# Reading a minibinder's interface with a 14-3-3 protein

The target is a 14-3-3 domain-containing protein from the grass family, Poaceae: MAAVDARVFYLKMKGDYHRYLAEFKTGAERKDAADSTLAAYQAAQDIAVKELPPTHPIRLGLALNFSVFYYEILSSPDRACSLAKQAFDEAISELDSLGEESYKDSTLIMQLLRDNLTLWTSDMQEDGGDEMRDANKPDEEQ

The starting design is a 67-residue minibinder: MLEKFIRIFLKLEILLNKSDKKNKKAMKRIISKSEEVLKELSNDEDYKEIVIISSKFIELIKKIIEQ

In silico complex, binder last:
Amino acid sequence: MAAVDARVFYLKMKGDYHRYLAEFKTGAERKDAADSTLAAYQAAQDIAVKELPPTHPIRLGLALNFSVFYYEILSSPDRACSLAKQAFDEAISELDSLGEESYKDSTLIMQLLRDNLTLWTSDMQEDGGDEMRDANKPDEEQ
Amino acid sequence: MLEKFIRIFLKLEILLNKSDKKNKKAMKRIISKSEEVLKELSNDEDYKEIVIISSKFIELIKKIIEQ
């Protein structure tokens, strides 16, 4: 188990590094860092979903950071919310599997996932239907 | 030891997710603690790659904070 934990954590850290690099960079360098982030997080996610329980702190932390990447770097709020909600719901369904040693870490990350969902869902409602209606509206700037 | 590092690093990431100027002192404290645990973890060759990438990440965060 430690080998799988270490591998997922390594790939998550690789994604984390490139994600923060993307925030520091612009233009082509930012795009390259974002591509590297996506590749690392996806590789980590594929292993984590297959090998770790949904309450595992590394799996939850990966889902949190991956969803933030979608929201903040890729400007994809639907994917960010879907990923965060799925991770939260799966963890809720298996709360009985939490060991006392990891309980605090896992519940803290779950709270962060829920906080982001609440915030991001409120932001999307405030913008109301922009993804469906943007194409037909007259622009103020005209 | 890896679990201890993961817990400390999660706290660092929480502060980074809530980045604002009021958290600079807390971030510096957690960074120092992270470096301390990384030094202990570096004695274990099994975690060499984690130590390398984590060190790179911490140095990048230090640059961001100094701005």
């Amino acid at each position: 188990m430690a080998a799988v934990d270490a591998r997922v954590f390594y790939l998550k850290m690789k994604g984390d590094y490139h994600r923060y690099l993307a925030e520091f960079k612009t233009g082509a360098e930012r795009k390259d860092a974002a591509d590297s982030t996506l590749a690392a997080y996806q590789a980590a996610q594929d292993i984590a979903v297959k090998e770790l329980p949904p309450t595992h702190p590394i799996r939850l932390g990966l889902a949190l950071n991956f969803s933030v990447f979608y929201y903040e770097i890729l400007s994809s709020p639907d994917r960010a919310c879907s990923l965060a909600k799925q991770a939260f719901d799966e963890a809720i369904s298996e709360l009985d599997s939490l060991g006392e040693e990891s309980y605090k870490d896992s519940t803290l990350i779950m709270q962060l996932l829920r906080d982001n969902l609440t915030l991001w869902t409120s932001d999307m409602q405030e913008d109301g239907g922009d993804e469906m209606r943007d194409a037909n509206k007259p622009d103020e700037e005209q | 030891m890896l679990e201890k590092f993961i817990r400390i690093f999660l706290k660092l990431e929480i502060l980074l997710n809530k980045s604002d100027k009021k958290n600079k002192k807390a971030m510096k404290r957690i960074i120092s603690k992270s470096e301390e645990v990384l030094k202990e973890l570096s004695n274990d060759e099994d975690y060499k790659e984690i130590v390398i990438i984590s060190s790179k990440f911490i140095e990048l965060i230090k640059k961001i904070i100094e701005q």

The site is mostly helical. The binder's first helix meets the target's Phe9, Lys12, Asn65 and a patch around Ile109, while its third follows the target's Tyr10, Met13, Tyr17, Tyr20 and Phe24.

All structures here are modeled, so every effect on binding is a prediction, not a measurement. Each variant is built on, and compared with, the incumbent, the best design so far. Substitutions are always in the binder, and the residues they touch are the target's.

## Isoleucine 6 to leucine, lysine 56 to aspartate, phenylalanine 57 to leucine, isoleucine 64 to proline

Binder Ile6 touches Phe9 and Ile58, Lys56 meets Tyr17, Phe57 covers Met13, Asp16, Tyr17 and Tyr20, and Ile64 meets Tyr20 and Phe24. Is this variant predicted to bind more tightly or more loosely?

More loosely. Leu57 loses Tyr17 and Pro64 loses Tyr20. Proline may also disrupt the helix, though its share of the effect is unknown.

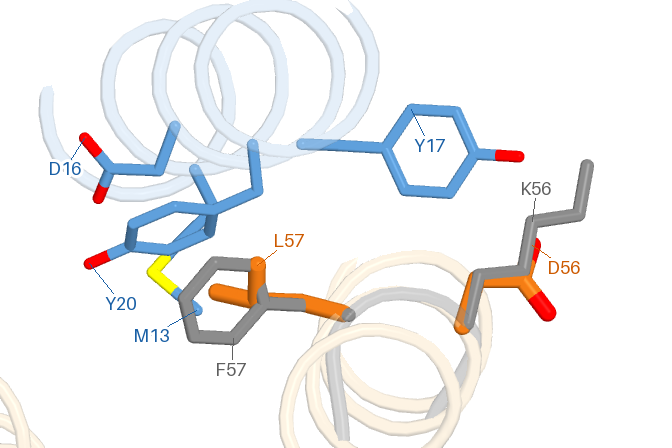
Phenylalanine 57 to leucine and lysine 56 to aspartate near target Met13, Asp16, Tyr17 and Tyr20, with old side chains gray, new ones orange and target residues blue. In every panel, a dashed line is a polar contact in that particular model; some don't hold up in repeat predictions, and the text doesn't count them.

## Leucine 10 to glutamine, glutamate 13 to aspartate, asparagine 17 to alanine, isoleucine 30 to asparagine

Binder Leu10 rests on Ile109. Glu13 forms a salt bridge with Lys12 and a hydrogen bond to Asn65, close to the like-charged Asp16. Asn17 only grazes the target, and Ile30 has no lasting contact. Do these substitutions help or hinder predicted binding?

They hinder it. Asp13 keeps its partners, but Gln10 trades Ile109 for a hydrogen bond to Pro57's backbone, perhaps a poor exchange for hydrophobic packing.

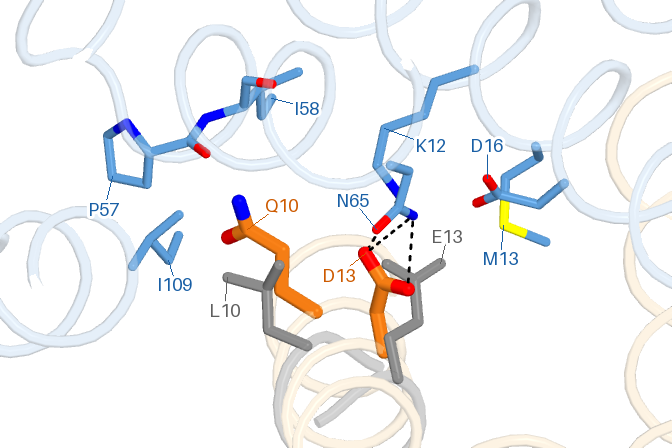
Glutamate 13 to aspartate and leucine 10 to glutamine, with target Lys12, Pro57, Asn65 and Ile109.

## Phenylalanine 57 to threonine

Binder Phe57 spans Met13, Asp16, Tyr17 and Tyr20. Does threonine make the modeled binding better?

Yes, by a wide margin, and this variant becomes the incumbent. Thr57 keeps only Met13 and Tyr20, but binder Leu60 and Lys63 now reach Phe24, and Ile14 reaches Ile109. The bulky ring was probably keeping neighboring side chains from settling onto the target.

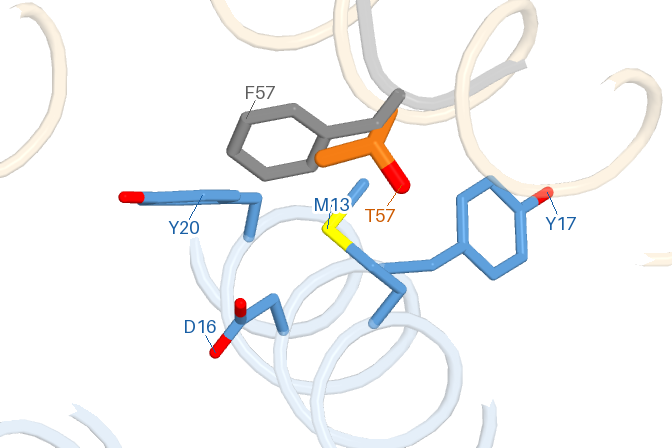
Phenylalanine 57 to threonine, with target Met13, Asp16, Tyr17 and Tyr20.

## Leucine 2 to isoleucine, leucine 15 to glutamate, isoleucine 31 to leucine, isoleucine 64 to leucine

Binder Leu2 touches Ala6, and Ile64 touches Tyr20 and Phe24. Leu15 and Ile31 have no stable partners. Which way does computed affinity move?

It stays about level, so the incumbent stands. Ile2 shifts to Met1, while Leu64 keeps both rings and adds Glu23. Both swaps preserve size and hydrophobicity, which may explain the tolerance.

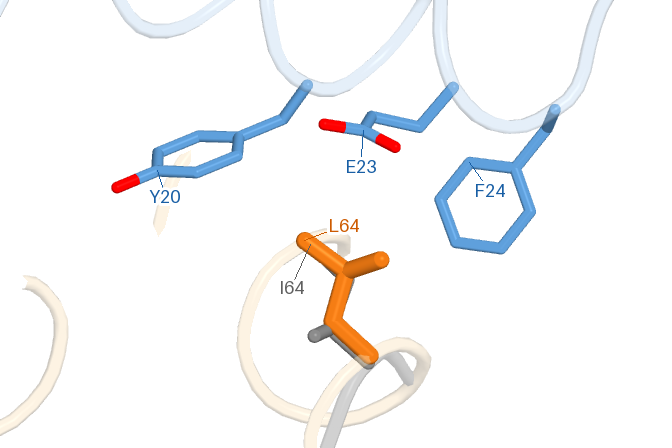
Isoleucine 64 to leucine, with target Tyr20, Glu23 and Phe24.

## Glutamate 3 to aspartate, glutamate 13 to phenylalanine, leucine 60 to lysine, glutamine 67 to asparagine

Binder Glu3 touches Met1, Glu13 holds Lys12 and Asn65, Leu60 nestles among Tyr17, Tyr20, Leu21 and Phe24, and Gln67 brushes Phe24. What is this likely to do to binding?

It is expected to diminish it sharply. The binder cannot be placed reliably, so new contacts are unknown. Removing a salt bridge and putting charge into a hydrophobic patch are both plausible causes.

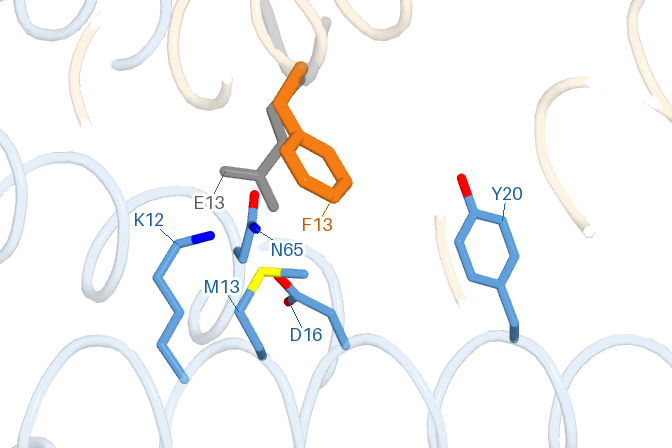
Glutamate 13 to phenylalanine, with target Lys12, Asp16 and Asn65.

## Glutamate 49 to aspartate, isoleucine 53 to valine, isoleucine 61 to threonine, lysine 63 to valine

Binder Glu49 touches Tyr10, Ile53 spans Tyr10, Met13, Lys14 and Tyr17, Ile61 meets Tyr20, and Lys63 meets Phe24. Is the predicted binding an improvement or a regression?

A regression. Val53 loses Tyr17, Thr61 scarcely reaches Tyr20, and binder Leu60 slips off Phe24. The smaller side chains seem to leave this face underfilled.

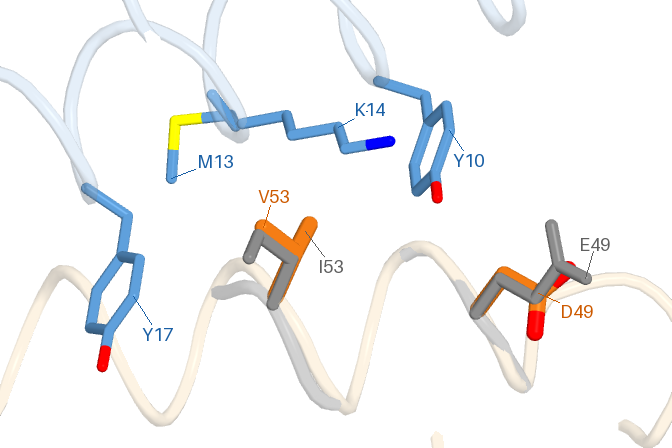
Isoleucine 53 to valine and glutamate 49 to aspartate, with target Tyr10, Met13, Lys14 and Tyr17.

## Isoleucine 50 to phenylalanine

Binder Ile50 lies against Phe9 and Tyr10. Does a ring make the modeled binding tighter or looser?

Neither, and the incumbent remains. Phe50 has the same partners, suggesting that either hydrophobic shape fits.

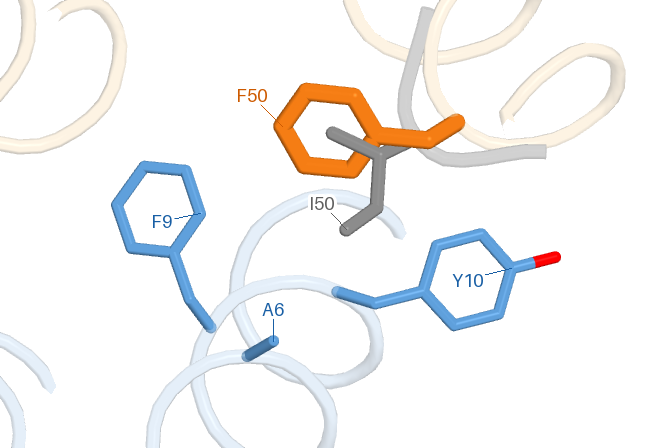
Isoleucine 50 to phenylalanine, with target Ala6, Phe9 and Tyr10.

## Glutamate 13 to threonine, isoleucine 14 to histidine, lysine 56 to tryptophan, leucine 60 to methionine

Binder Glu13 pairs with Lys12 and Asn65, and Ile14 touches Leu108, Ile109 and Leu112. Lys56 meets Tyr17, and Leu60 fills the patch from Tyr17 to Phe24. Is this a help or a hindrance to computed binding?

A large hindrance. Trp56 and Met60 keep their partners, but Thr13 loses both polar bonds, and His14 trades Leu108 for Leu64. The lost bonds and a polar ring among hydrophobic residues are the likelier causes.

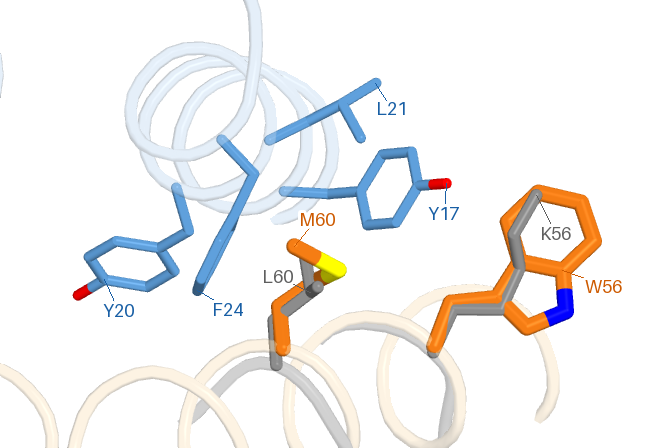
Leucine 60 to methionine and lysine 56 to tryptophan, with target Tyr17, Tyr20, Leu21 and Phe24.

## Arginine 7 to aspartate, phenylalanine 9 to methionine, threonine 57 to methionine, leucine 60 to glutamate

Binder Arg7 forms a salt bridge with Asp105, and binder Phe9 touches target Phe9 and Met13. Thr57 meets Met13 and Tyr20, beside Leu60 in its hydrophobic patch. Does predicted binding get better?

No, it gets much worse. Asp7 faces a like charge, Met9 loses Met13, and Glu60 loses Phe24. Met57 takes up the contacts phenylalanine had, possibly restoring the crowding.

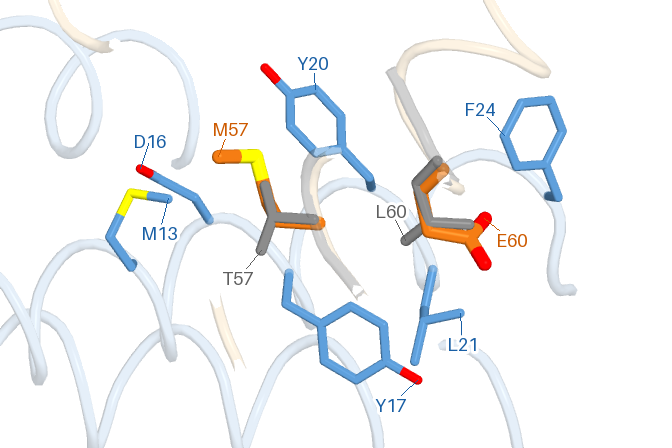
Threonine 57 to methionine and leucine 60 to glutamate, with target Met13, Tyr17, Tyr20 and Phe24.

## Lysine 63 to isoleucine

Binder Lys63 leans on Phe24. Which direction does modeled affinity take?

It hardly moves, leaving the incumbent in place. Ile63 also meets Phe24, so the contact probably needs only hydrocarbon, which lysine's stem already supplies.

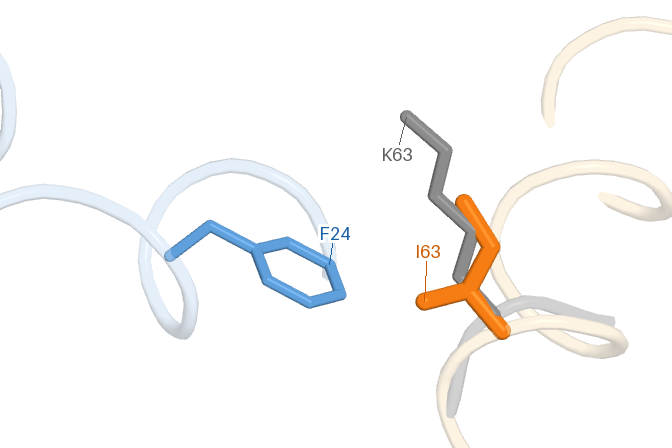
Lysine 63 to isoleucine, with target Phe24.

## Isoleucine 6 to serine, isoleucine 50 to phenylalanine, threonine 57 to serine, leucine 60 to alanine

Binder Ile6 touches Met1, Phe9 and Ile58, Ile50 meets Phe9 and Tyr10, Thr57 meets Met13 and Tyr20, and Leu60 reaches from Tyr17 to Phe24. What does the model expect for binding?

A steep decline. Ser6 keeps only Phe9, Ala60 only Tyr20, and Ser57 swaps its packing for a hydrogen bond to Met13's backbone. Since Phe50 alone is neutral, lost packing at the other three is the likely cause.

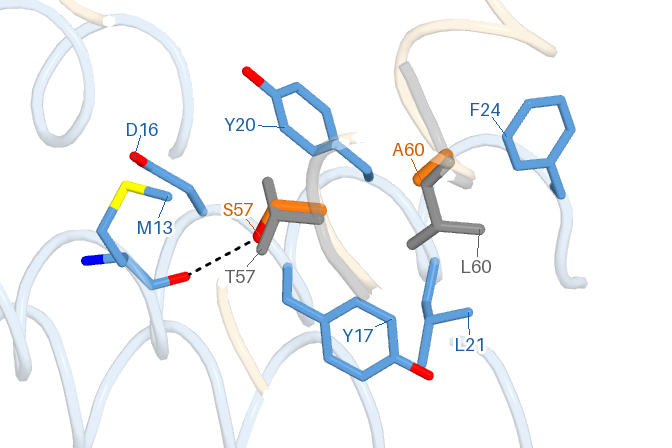
Threonine 57 to serine and leucine 60 to alanine, with target Met13, Tyr17, Tyr20 and Phe24.

## Leucine 2 to valine, glutamate 13 to aspartate, lysine 18 to methionine, lysine 56 to methionine

Binder Leu2 touches Ala6, Glu13 holds Lys12 and Asn65, Lys18 meets Leu112, and Lys56 meets Tyr17. Does computed binding improve or regress?

It regresses. Val2 nearly loses Ala6, while the other three keep their partners. Binder Ile14, Ile50 and Ile53 each lose some packing, but the contacts do not reveal why.

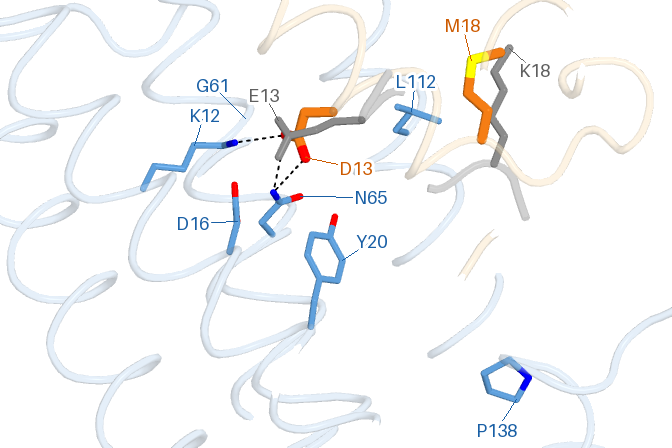
Glutamate 13 to aspartate and lysine 18 to methionine, with target Lys12, Asn65 and Leu112.

## Leucine 2 to arginine, glutamate 13 to lysine, tyrosine 47 to proline, isoleucine 50 to leucine

Binder Leu2 touches Ala6, which Tyr47 also skims. Glu13 pairs with Lys12 and Asn65, and Ile50 meets Phe9 and Tyr10. Is tighter or looser binding predicted?

Far looser, and no dependable binding position emerges. Repulsion between binder Lys13 and target Lys12 could contribute, though it is not tested alone.

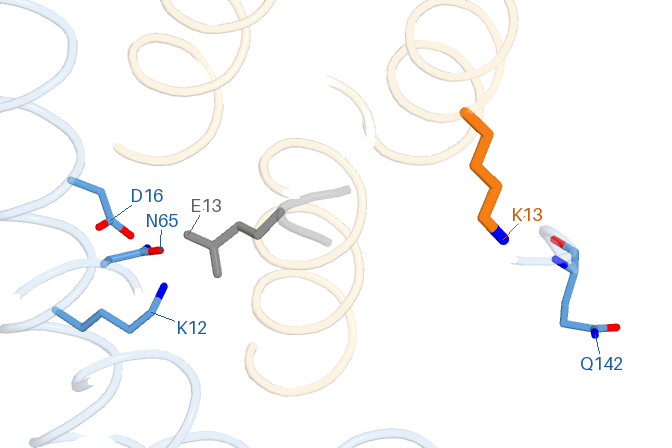
Glutamate 13 to lysine, laid onto the earlier design's pose, with target Lys12, Asp16 and Asn65.

## Leucine 10 to isoleucine, glutamate 13 to aspartate, isoleucine 50 to phenylalanine, lysine 56 to methionine

In the incumbent, binder Leu10 touches Pro57, Glu13 holds Lys12 and Asn65, Ile50 meets Phe9 and Tyr10, and Lys56 meets Tyr17. Do these substitutions help or hinder modeled binding?

They help, and all four join Thr57 in the new incumbent. Ile10 shifts to Asp105, which binder Ile14 now also touches, while the other three keep their partners. The first helix may sit better, but no single substitution can take credit: Phe50 is neutral alone, and Asp13 and Met56 also appear in an unsuccessful variant.

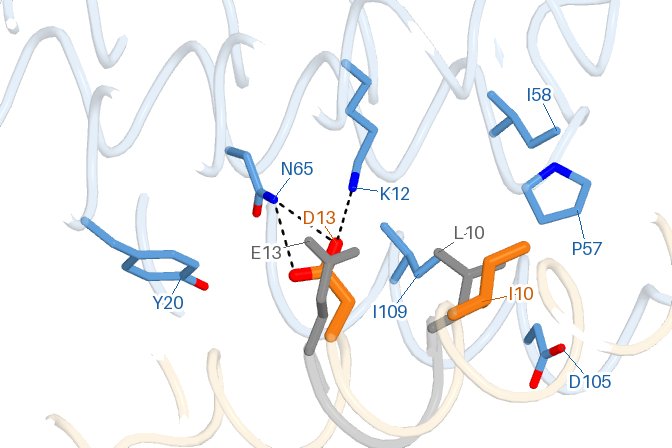
Glutamate 13 to aspartate and leucine 10 to isoleucine, with target Lys12, Pro57, Asn65 and Asp105.

## Phenylalanine 9 to asparagine, glutamate 49 to tryptophan, isoleucine 53 to glutamate, isoleucine 64 to phenylalanine

Binder Phe9 touches target Phe9 and Met13, and Glu49 grazes Tyr10. Ile53 spans Tyr10, Met13, Lys14 and Tyr17, and Ile64 meets Tyr20 and Phe24. Does expected binding go up?

No, it drops heavily. Asn9 loses Met13, Glu53 keeps only Tyr10, Phe64 trades Phe24 for Glu23, and Trp49 finds no lasting partner. A new hydrogen bond from Glu53 to Tyr10 apparently cannot replace so much packing.

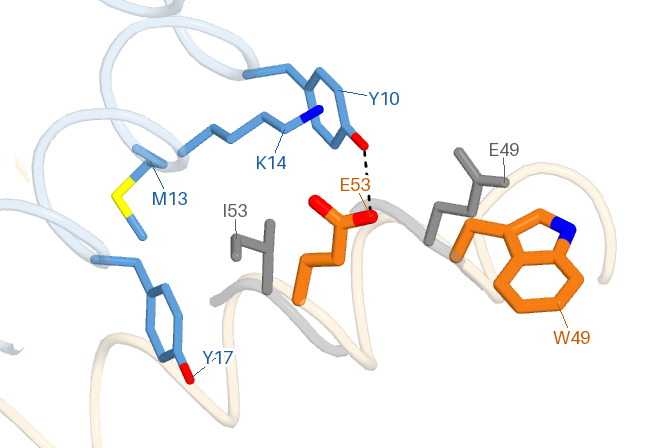
Isoleucine 53 to glutamate and glutamate 49 to tryptophan, with target Tyr10, Met13, Lys14 and Tyr17.

## Glutamate 3 to tyrosine, isoleucine 14 to valine, leucine 16 to isoleucine, isoleucine 64 to glutamate

Binder Glu3 hydrogen-bonds to Met1's backbone, Ile14 touches Asp105, Leu108 and Ile109, Leu16 brushes Tyr20, and Ile64 meets Tyr20 and Phe24. Where does predicted affinity go?

Far downward. Tyr3 moves to Asp5, Val14 touches only Leu112, and Glu64 leaves both rings and sits near Glu23. Lost packing and like-charge repulsion probably combine.

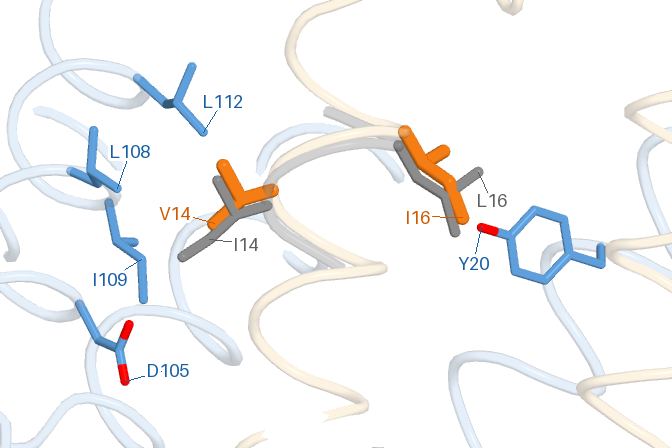
Isoleucine 14 to valine and leucine 16 to isoleucine, with target Tyr20, Leu108, Ile109 and Leu112.

## What this target wants

The best design overall carries Ile10, Asp13, Phe50, Met56 and Thr57: MLEKFIRIFIKLDILLNKSDKKNKKAMKRIISKSEEVLKELSNDEDYKEFVIISSMTIELIKKIIEQ

It is predicted to bind far better than the starting design, with a confidently modeled interface.

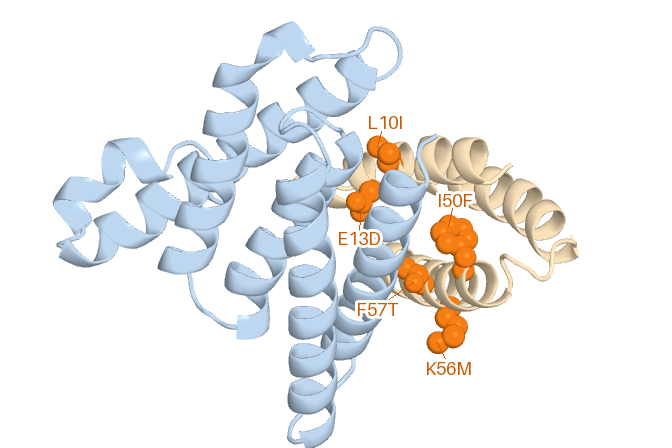
The final complex, with the target pale blue, the binder pale orange and side chains that differ from the start as orange spheres.

The predictions most clearly favor threonine over phenylalanine at binder position 57, facing target Met13 and Tyr20. Around it they favor hydrophobic side chains large enough to reach the target's aromatic row: Ile53, Leu60, Ile61, and isoleucine or leucine at 64. Position 50 accepts isoleucine or phenylalanine, and 63 lysine or isoleucine.

On the binder's first helix, they favor hydrophobic residues at 6, 9, 10 and 14, an acid at 13 for target Lys12 and Asn65, and a positive charge at 7 near target Glu101 and Asp105.

They disfavor bulk at 57, loss of the acid at 13, charge at 53, 60 or 64, proline within the third helix, and shrinking the main hydrophobic contacts. Apart from the single substitutions at 50, 57 and 63, these preferences are inferred from changes made in groups.